The target is an SRPBCC family protein from Pseudomonadota: MSQQRIDVVQEFRKPVEEVFAYLADHNNLTKVFGIPVKRVRDGQGDVNGVGSVRSMGFAPLAVEETVVGVVQNQSIDYEITRGGGPLKNHHGRLTFTKTASGSRVQWSITFESPLPVVGTVVRQVLKQGLSMGLRKIA

The starting binder is a nanobody: QVQLQESGGGLVQAGGSLRLSCAASGTITRLDIMGWYRQAPGKEREFVATILYNGFAAYADSVKGRFTISRDNAKNTVYLQMNSLKPEDTAVYYCAVISLTDLSRAYWGQGTQVTVSS

Backbone model:
Amino acid sequence: MSQQRIDVVQEFRKPVEEVFAYLADHNNLTKVFGIPVKRVRDGQGDVNGVGSVRSMGFAPLAVEETVVGVVQNQSIDYEITRGGGPLKNHHGRLTFTKTASGSRVQWSITFESPLPVVGTVVRQVLKQGLSMGLRKIA
Amino acid sequence: QVQLQESGGGLVQAGGSLRLSCAASGTITRLDIMGWYRQAPGKEREFVATILYNGFAAYADSVKGRFTISRDNAKNTVYLQMNSLKPEDTAVYYCAVISLTDLSRAYWGQGTQVTVSS
């Protein structure tokens, strides 16, 4: 298995609370990724919080991602819990930081691939998609 | 079941341009990703660029702004326009196809040599 890591950083001229609220809402992620994204299960206490699930993409490539951790206005952790094919041990983390001019988001994704070339292609496509998507909403 | 044939390599001076082509024979679908990799002597094969059926493209940082990948879906052909070439771009360039429905397999061409002289 080949280990892959993505780190994308985007500055925003918006308060951290606003950026966090936007990116925490599963249904807003369509505008980031440019693909269908919909919340399919509410979290406990917060519909977008821990235990909530989003469906992303089109069959047969659709995946479900479950929020596994939230620190309000600071971080969101999630994992693929359905789909993803041969990719393993997927974990995503958004980290939010207040800055002098607004806020910063670091979006980190790790996963493993059985074939290095596939892992590299997936990493590069995701990196480019996240970069373009975050810039678009900045 | 996919065979790939690269063309367009050669010798060029630094600052020059080359255009690589890769024609696929066999069935290419909307779920097939086409791309370019390169291998310099004594180094591992490295990612250069990839392009999805809808034209979405991603590039290695070392080639962003200088290289452009494109595809002609009607001809099952992928292109790499290489501008502002540097000696460090010298490598054998390989075309690759990866199916999104069978991520355990990749198809490779035989490679085409690109040599950039200073």

The site is a largely hydrophobic helical stretch of the target, from Val117 to Met132, bordered by loops carrying Leu61, Pro86 and Leu115. Numbering is sequential along each chain, without an antibody scheme. All structures and binding changes here are computational predictions, not laboratory measurements.

## Variant 1

Q: In CDR3, Ile98 packs against target Val117, Val118 and Val121, and Leu103 against target Pro86 and Val118. What do Ile98→Gly and Leu103→Gln do?

A: The variant is predicted to bind far worse, and cannot be placed reliably. Lost hydrophobic contact is a plausible cause, though the edits cannot be separated.

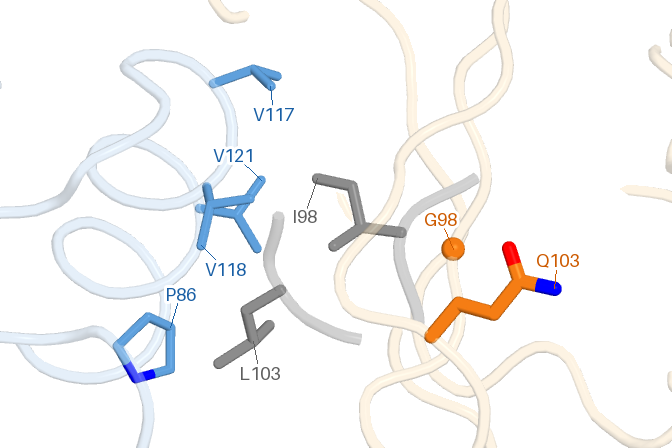
Ile98→Gly and Leu103→Gln (old side chains gray, new orange) with target Pro86, Val117, Val118 and Val121 (blue). Dashes in these pictures mark polar contacts in a single prediction; a bond that most other predictions lack is treated as absent in the text.

## Variant 2

Q: Binder Leu31 grazes target Leu61, and binder Arg105 grazes target Leu115. What follows from Leu31→Ile with Arg105→Trp?

A: Predicted binding weakens greatly, leaving no trustworthy pose. Such light original contacts do not explain the loss.

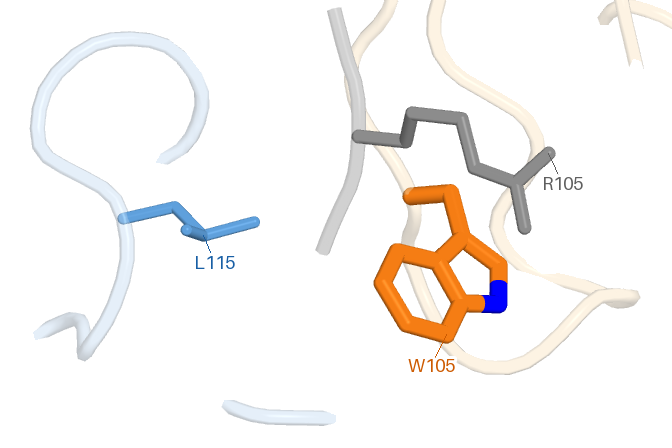
Arg105→Trp beside target Leu115.

## Variant 3

Q: Binder Ala58 rests on target Gln124 and Gln128, while binder Ala106 brushes target Leu115 and Val117. How do Ala58→Ile and Ala106→Ser fare?

A: The pair is far inferior by the score, and its placement is uncertain. Isoleucine may crowd the helix, although serine could also contribute.

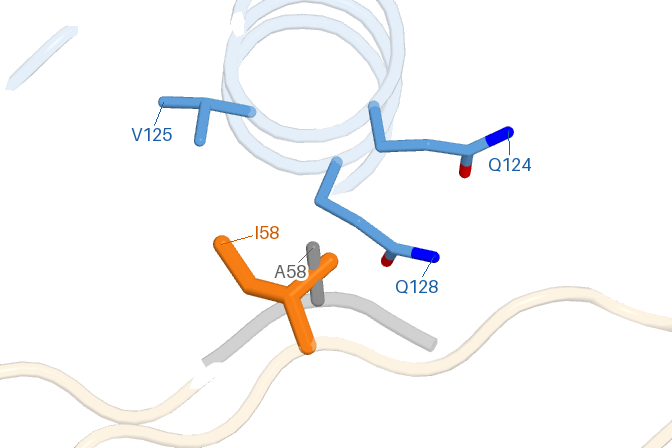
Ala58→Ile with target Gln124, Val125 and Gln128.

## Variant 4

Q: Phe56 in CDR2 covers target Val125, Gln128, Gly129 and Met132. What does Phe56→Val do?

A: It is predicted to weaken binding sharply, and no dependable pose emerges. Valine is probably too short to fill the space over target Gly129, which lacks a side chain.

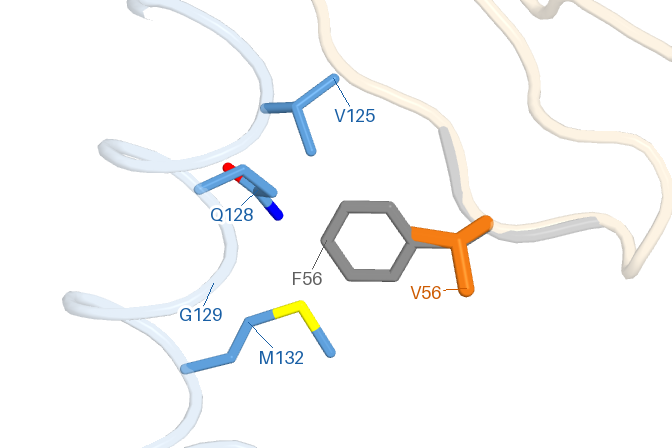
Phe56→Val with target Val125, Gln128, Gly129 and Met132.

## Variant 5

Q: Ile33 in CDR1 sits against target Val121. What happens with Ile33→Arg?

A: The variant is predicted to bind much worse, with its position unresolved. A long, charged side chain likely suits this nonpolar spot poorly.

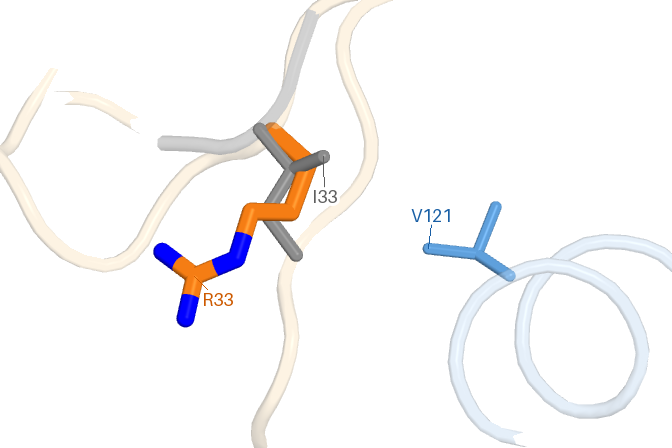
Ile33→Arg beside target Val121.

## Variant 6

Q: Binder Asp32 has no consistent contact, while its neighbour Ile33 meets target Val121. What about Asp32→Asn with Ile33→Ala?

A: This variant is predicted to bind better and becomes the working design. Asn32 stays free and Ala33 only grazes Val121, but binder Thr50 now packs on that valine, and binder Leu31 on target Pro60. A smaller residue may let the surfaces settle closer, though removing the charge could also matter.

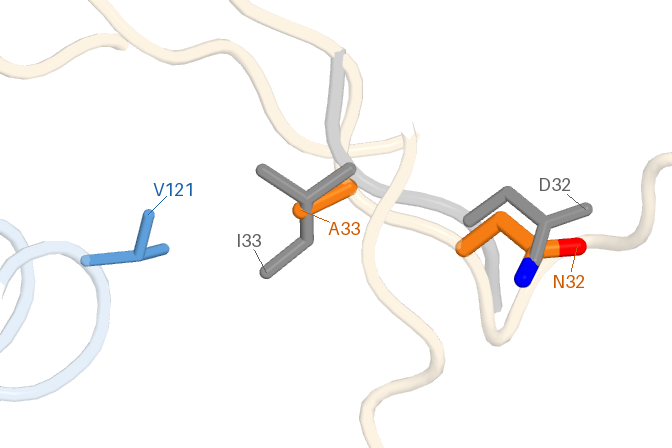
Asp32→Asn and Ile33→Ala with target Val121.

## Variant 7

Q: In CDR2, Thr50 contacts target Val121 and Tyr59 skims target Gln124. What comes of Thr50→Phe with Tyr59→His?

A: By the score, the result is far inferior. Phe50 spans target Val121, Gln124 and Val125, and His59 makes no steady contact. Binder Phe47 loses target Gln124 and binder Phe56 loses target Met132, suggesting that the added ring displaces established packing.

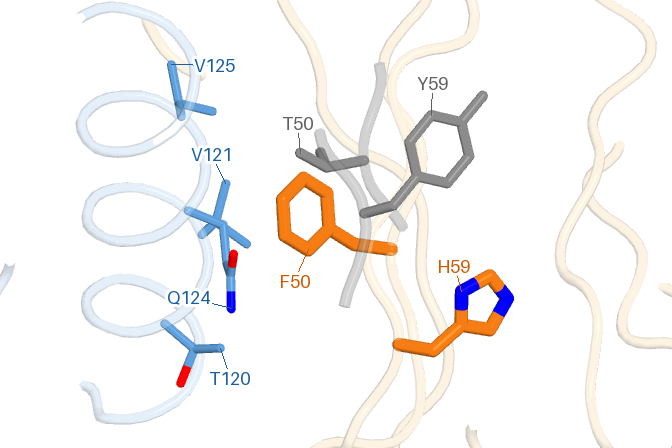
Thr50→Phe and Tyr59→His with target Val121, Gln124 and Val125.

## Variant 8

Q: Binder Phe56 and Ala58 together cover the target helix from Gln124 to Met132. How do Phe56→Ile and Ala58→Trp compare?

A: They are predicted to weaken binding greatly, and yield no reliable complex. A ring at 58 apparently cannot replace the one removed from 56.

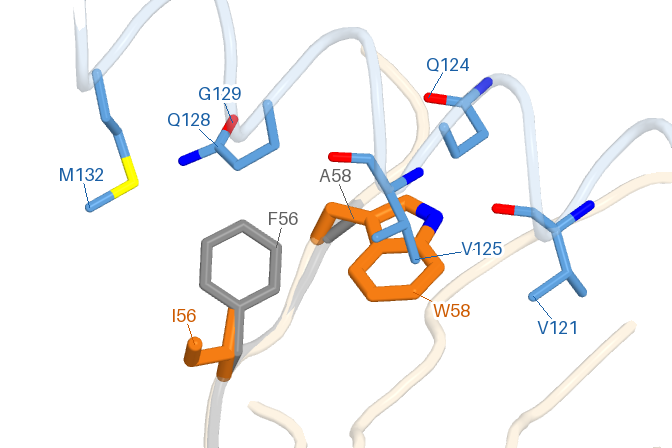
Phe56→Ile and Ala58→Trp with target Gln124, Val125, Gln128 and Met132.

## Variant 9

Q: Arg105 in CDR3 lightly touches target Leu115 and Val118. What does Arg105→Lys do?

A: Predicted binding is about unchanged, so arginine stays. Lysine makes the same light contacts, as might be expected of another long, positive side chain.

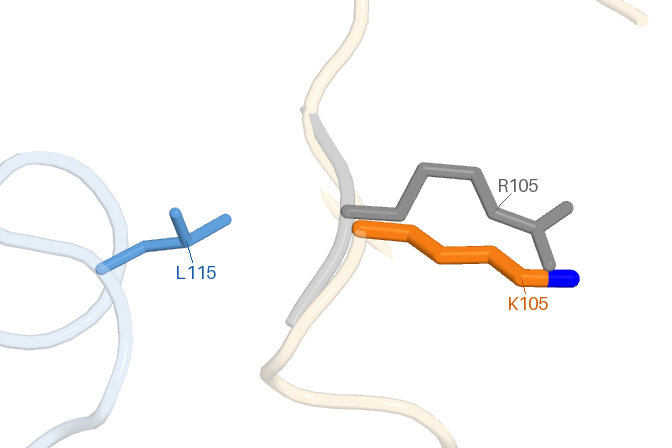
Arg105→Lys beside target Leu115.

## Variant 10

Q: Binder Ala58 meets target Gln124 and Gln128, and binder Thr101 brushes target Pro60 and Leu61. What follows from Ala58→Gly with Thr101→Met?

A: The variant is predicted to bind far worse. Gly58 merely skims Gln124, while Met101 packs on Leu61 and binder Leu31 loses that loop. Despite new contacts elsewhere, the missing methyl group or the bulkier residue at 101 may be costly.

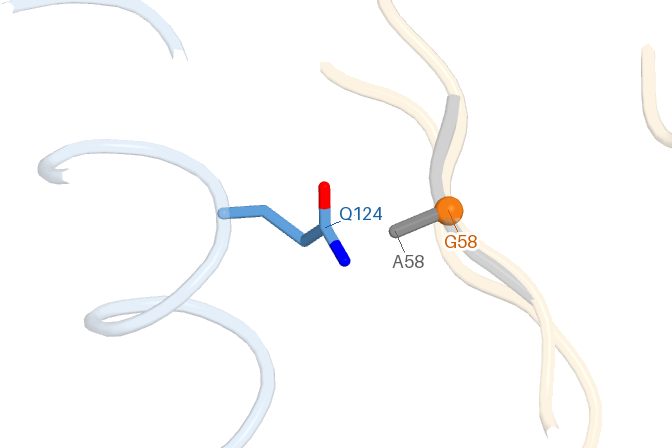
Ala58→Gly beside target Gln124.

## Variant 11

Q: Leu103 in CDR3 lies against target Pro86, Leu87 and Val118. How does Leu103→Arg fare?

A: It is superior by the score and joins the working design. Arg103 has no steady contact, but binder Ser104 gains target Val118 and binder Ala58 gains target Val125. Binder Tyr37 loses a hydrogen bond to the target Val117 backbone, and binder Leu100 loosens from target Leu61. The benefit may come indirectly, through repacking.

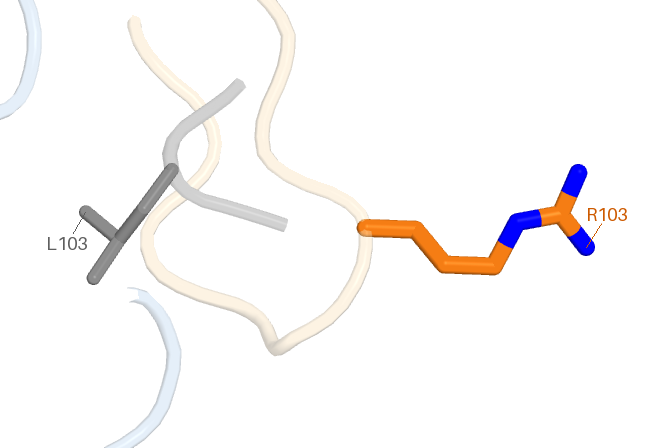
Leu103→Arg, with no target residue near enough to draw.

## Variant 12

Q: Leu100 in CDR3 skims target Leu61, Gly85, Pro86 and Val122. What happens with Leu100→Tyr?

A: Binding is predicted to be much worse. Tyrosine packs on Leu61 and Pro86 and hydrogen-bonds to the target Gly84 backbone, but binder Ser104 loses target Val118. Accommodating the ring may draw CDR3 away from the helix.

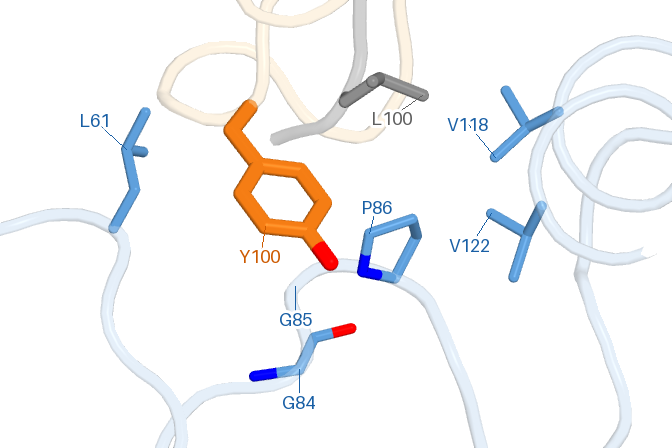
Leu100→Tyr with target Leu61, Gly84, Pro86 and Val118.

## Variant 13

Q: Binder Phe56 still covers target Val125, Gln128, Gly129 and Met132. What about Phe56→His?

A: This variant is far inferior by the score and lacks a credible pose. Aromatic character alone seems insufficient, since histidine is smaller and more polar than phenylalanine.

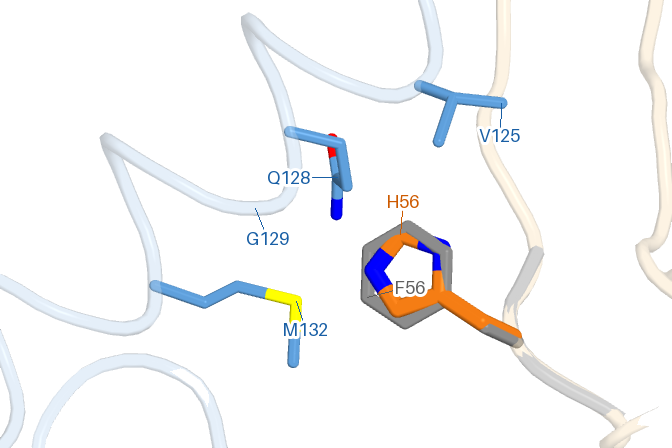
Phe56→His with target Val125, Gln128, Gly129 and Met132.

## Variant 14

Q: Binder Thr50 rests on target Val121. What does Thr50→Val do?

A: The two are about level by the score, and threonine remains. Valine keeps the contact, probably because its shape is similar. Binder Tyr37 and Phe47 also reach Val121, while binder Ile98 loses target Val117.

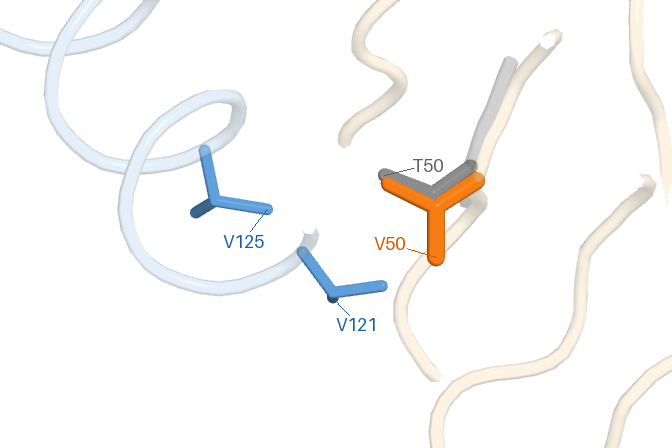
Thr50→Val with target Val121 and Val125.

## Variant 15

Q: Leu31 in CDR1 packs against target Leu61. How does Leu31→Met compare?

A: It is predicted to bind about equally well and is not adopted. Methionine also reaches Leu61, so either hydrophobic side chain seems to fit.

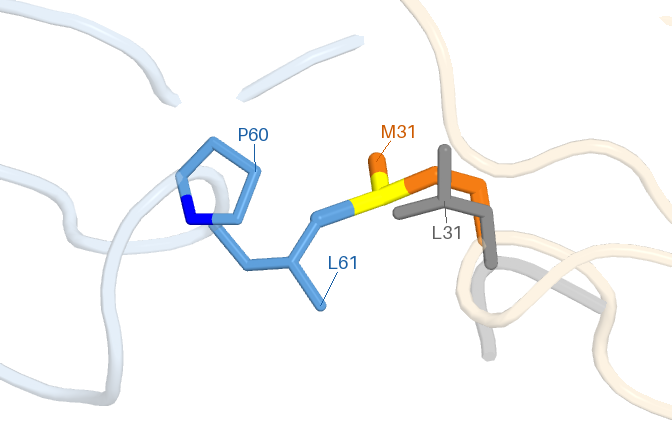
Leu31→Met with target Pro60 and Leu61.

## Variant 16

Q: Thr101 in CDR3 now grazes target Gly85 and Pro86. What comes of Thr101→Ile?

A: The edit is predicted to weaken binding greatly. Ile101 packs on target Leu61 and binder Ser104 gains target Pro86, so the contacts offer no clear explanation.

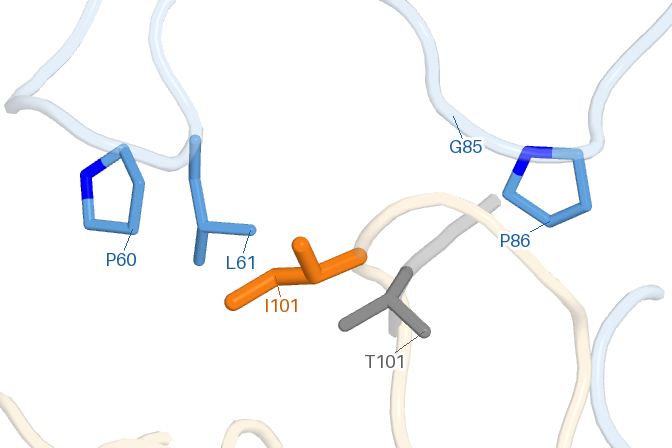
Thr101→Ile with target Pro60, Leu61, Gly85 and Pro86.

## Variant 17

Q: Ala57 in CDR2 brushes target Gln128. What happens with Ala57→Pro?

A: Predicted binding hardly moves, and alanine is kept. Proline makes the same faint contact, and the backbone apparently tolerates its rigidity.

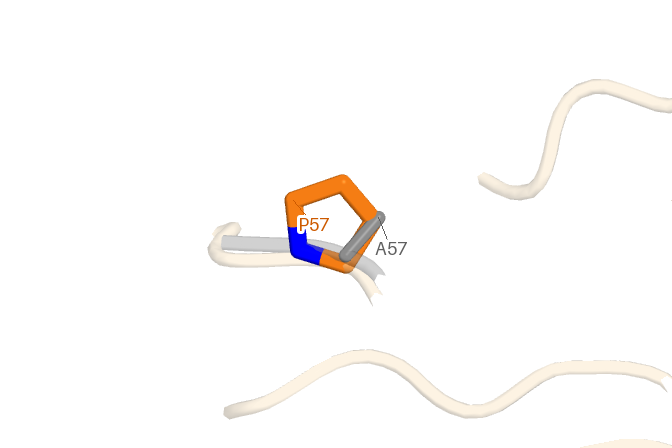
Ala57→Pro, with no target residue near enough to draw.

## Variant 18

Q: Binder Leu31 contacts target Leu61, and binder Ser99 skims target Val118. How do Leu31→Asn and Ser99→Asp fare?

A: The variant is comparable by the score, so the working design stands. Neither new residue holds a contact, and binder Thr50 and Ser104 lose their packing. These contacts may be dispensable here.

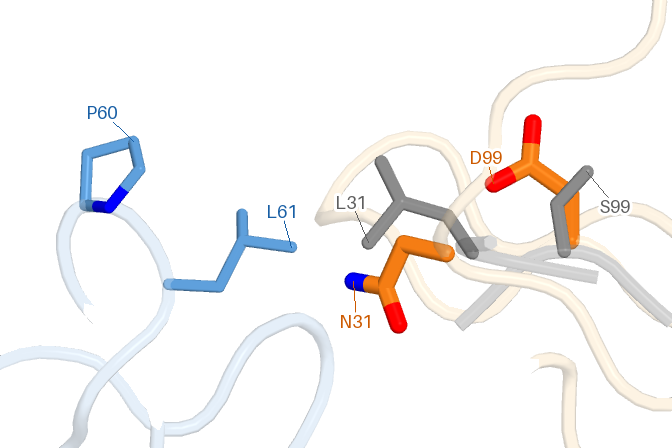
Leu31→Asn and Ser99→Asp with target Pro60 and Leu61.

## What the target wants

The best design carries Asp32→Asn, Ile33→Ala and Leu103→Arg, and is predicted to bind far better than the start, with a confidently modelled interface: QVQLQESGGGLVQAGGSLRLSCAASGTITRLNAMGWYRQAPGKEREFVATILYNGFAAYADSVKGRFTISRDNAKNTVYLQMNSLKPEDTAVYYCAVISLTDRSRAYWGQGTQVTVSS

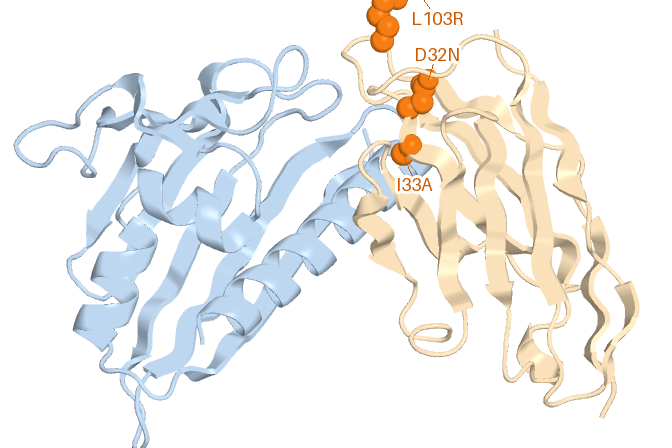
The final complex, with the target pale blue, the binder pale orange and the changed side chains as orange spheres.

The predictions favor hydrophobic cover along the target helix. Binder Tyr37, Ile98 and Trp108 gather around target Val117, binder Phe47 meets target Thr120 and Gln124, and binder Leu52, Phe56 and Ala58 surround target Val125. Of these, only Phe56 is edited alone, and it appears to need a large nonpolar ring. Isoleucine at 98 and alanine at 33 and 58 look preferable, though that rests mostly on paired edits.

At binder position 50, the predictions accept compact threonine or valine. They favor arginine over leucine at 103 and allow some variety at 31, 57 and 99, as well as lysine at 105. They disfavor arginine at 33, tyrosine at 100 and isoleucine at 101. The last two add contacts with the target's loops, so more contact alone does not mean better predicted binding.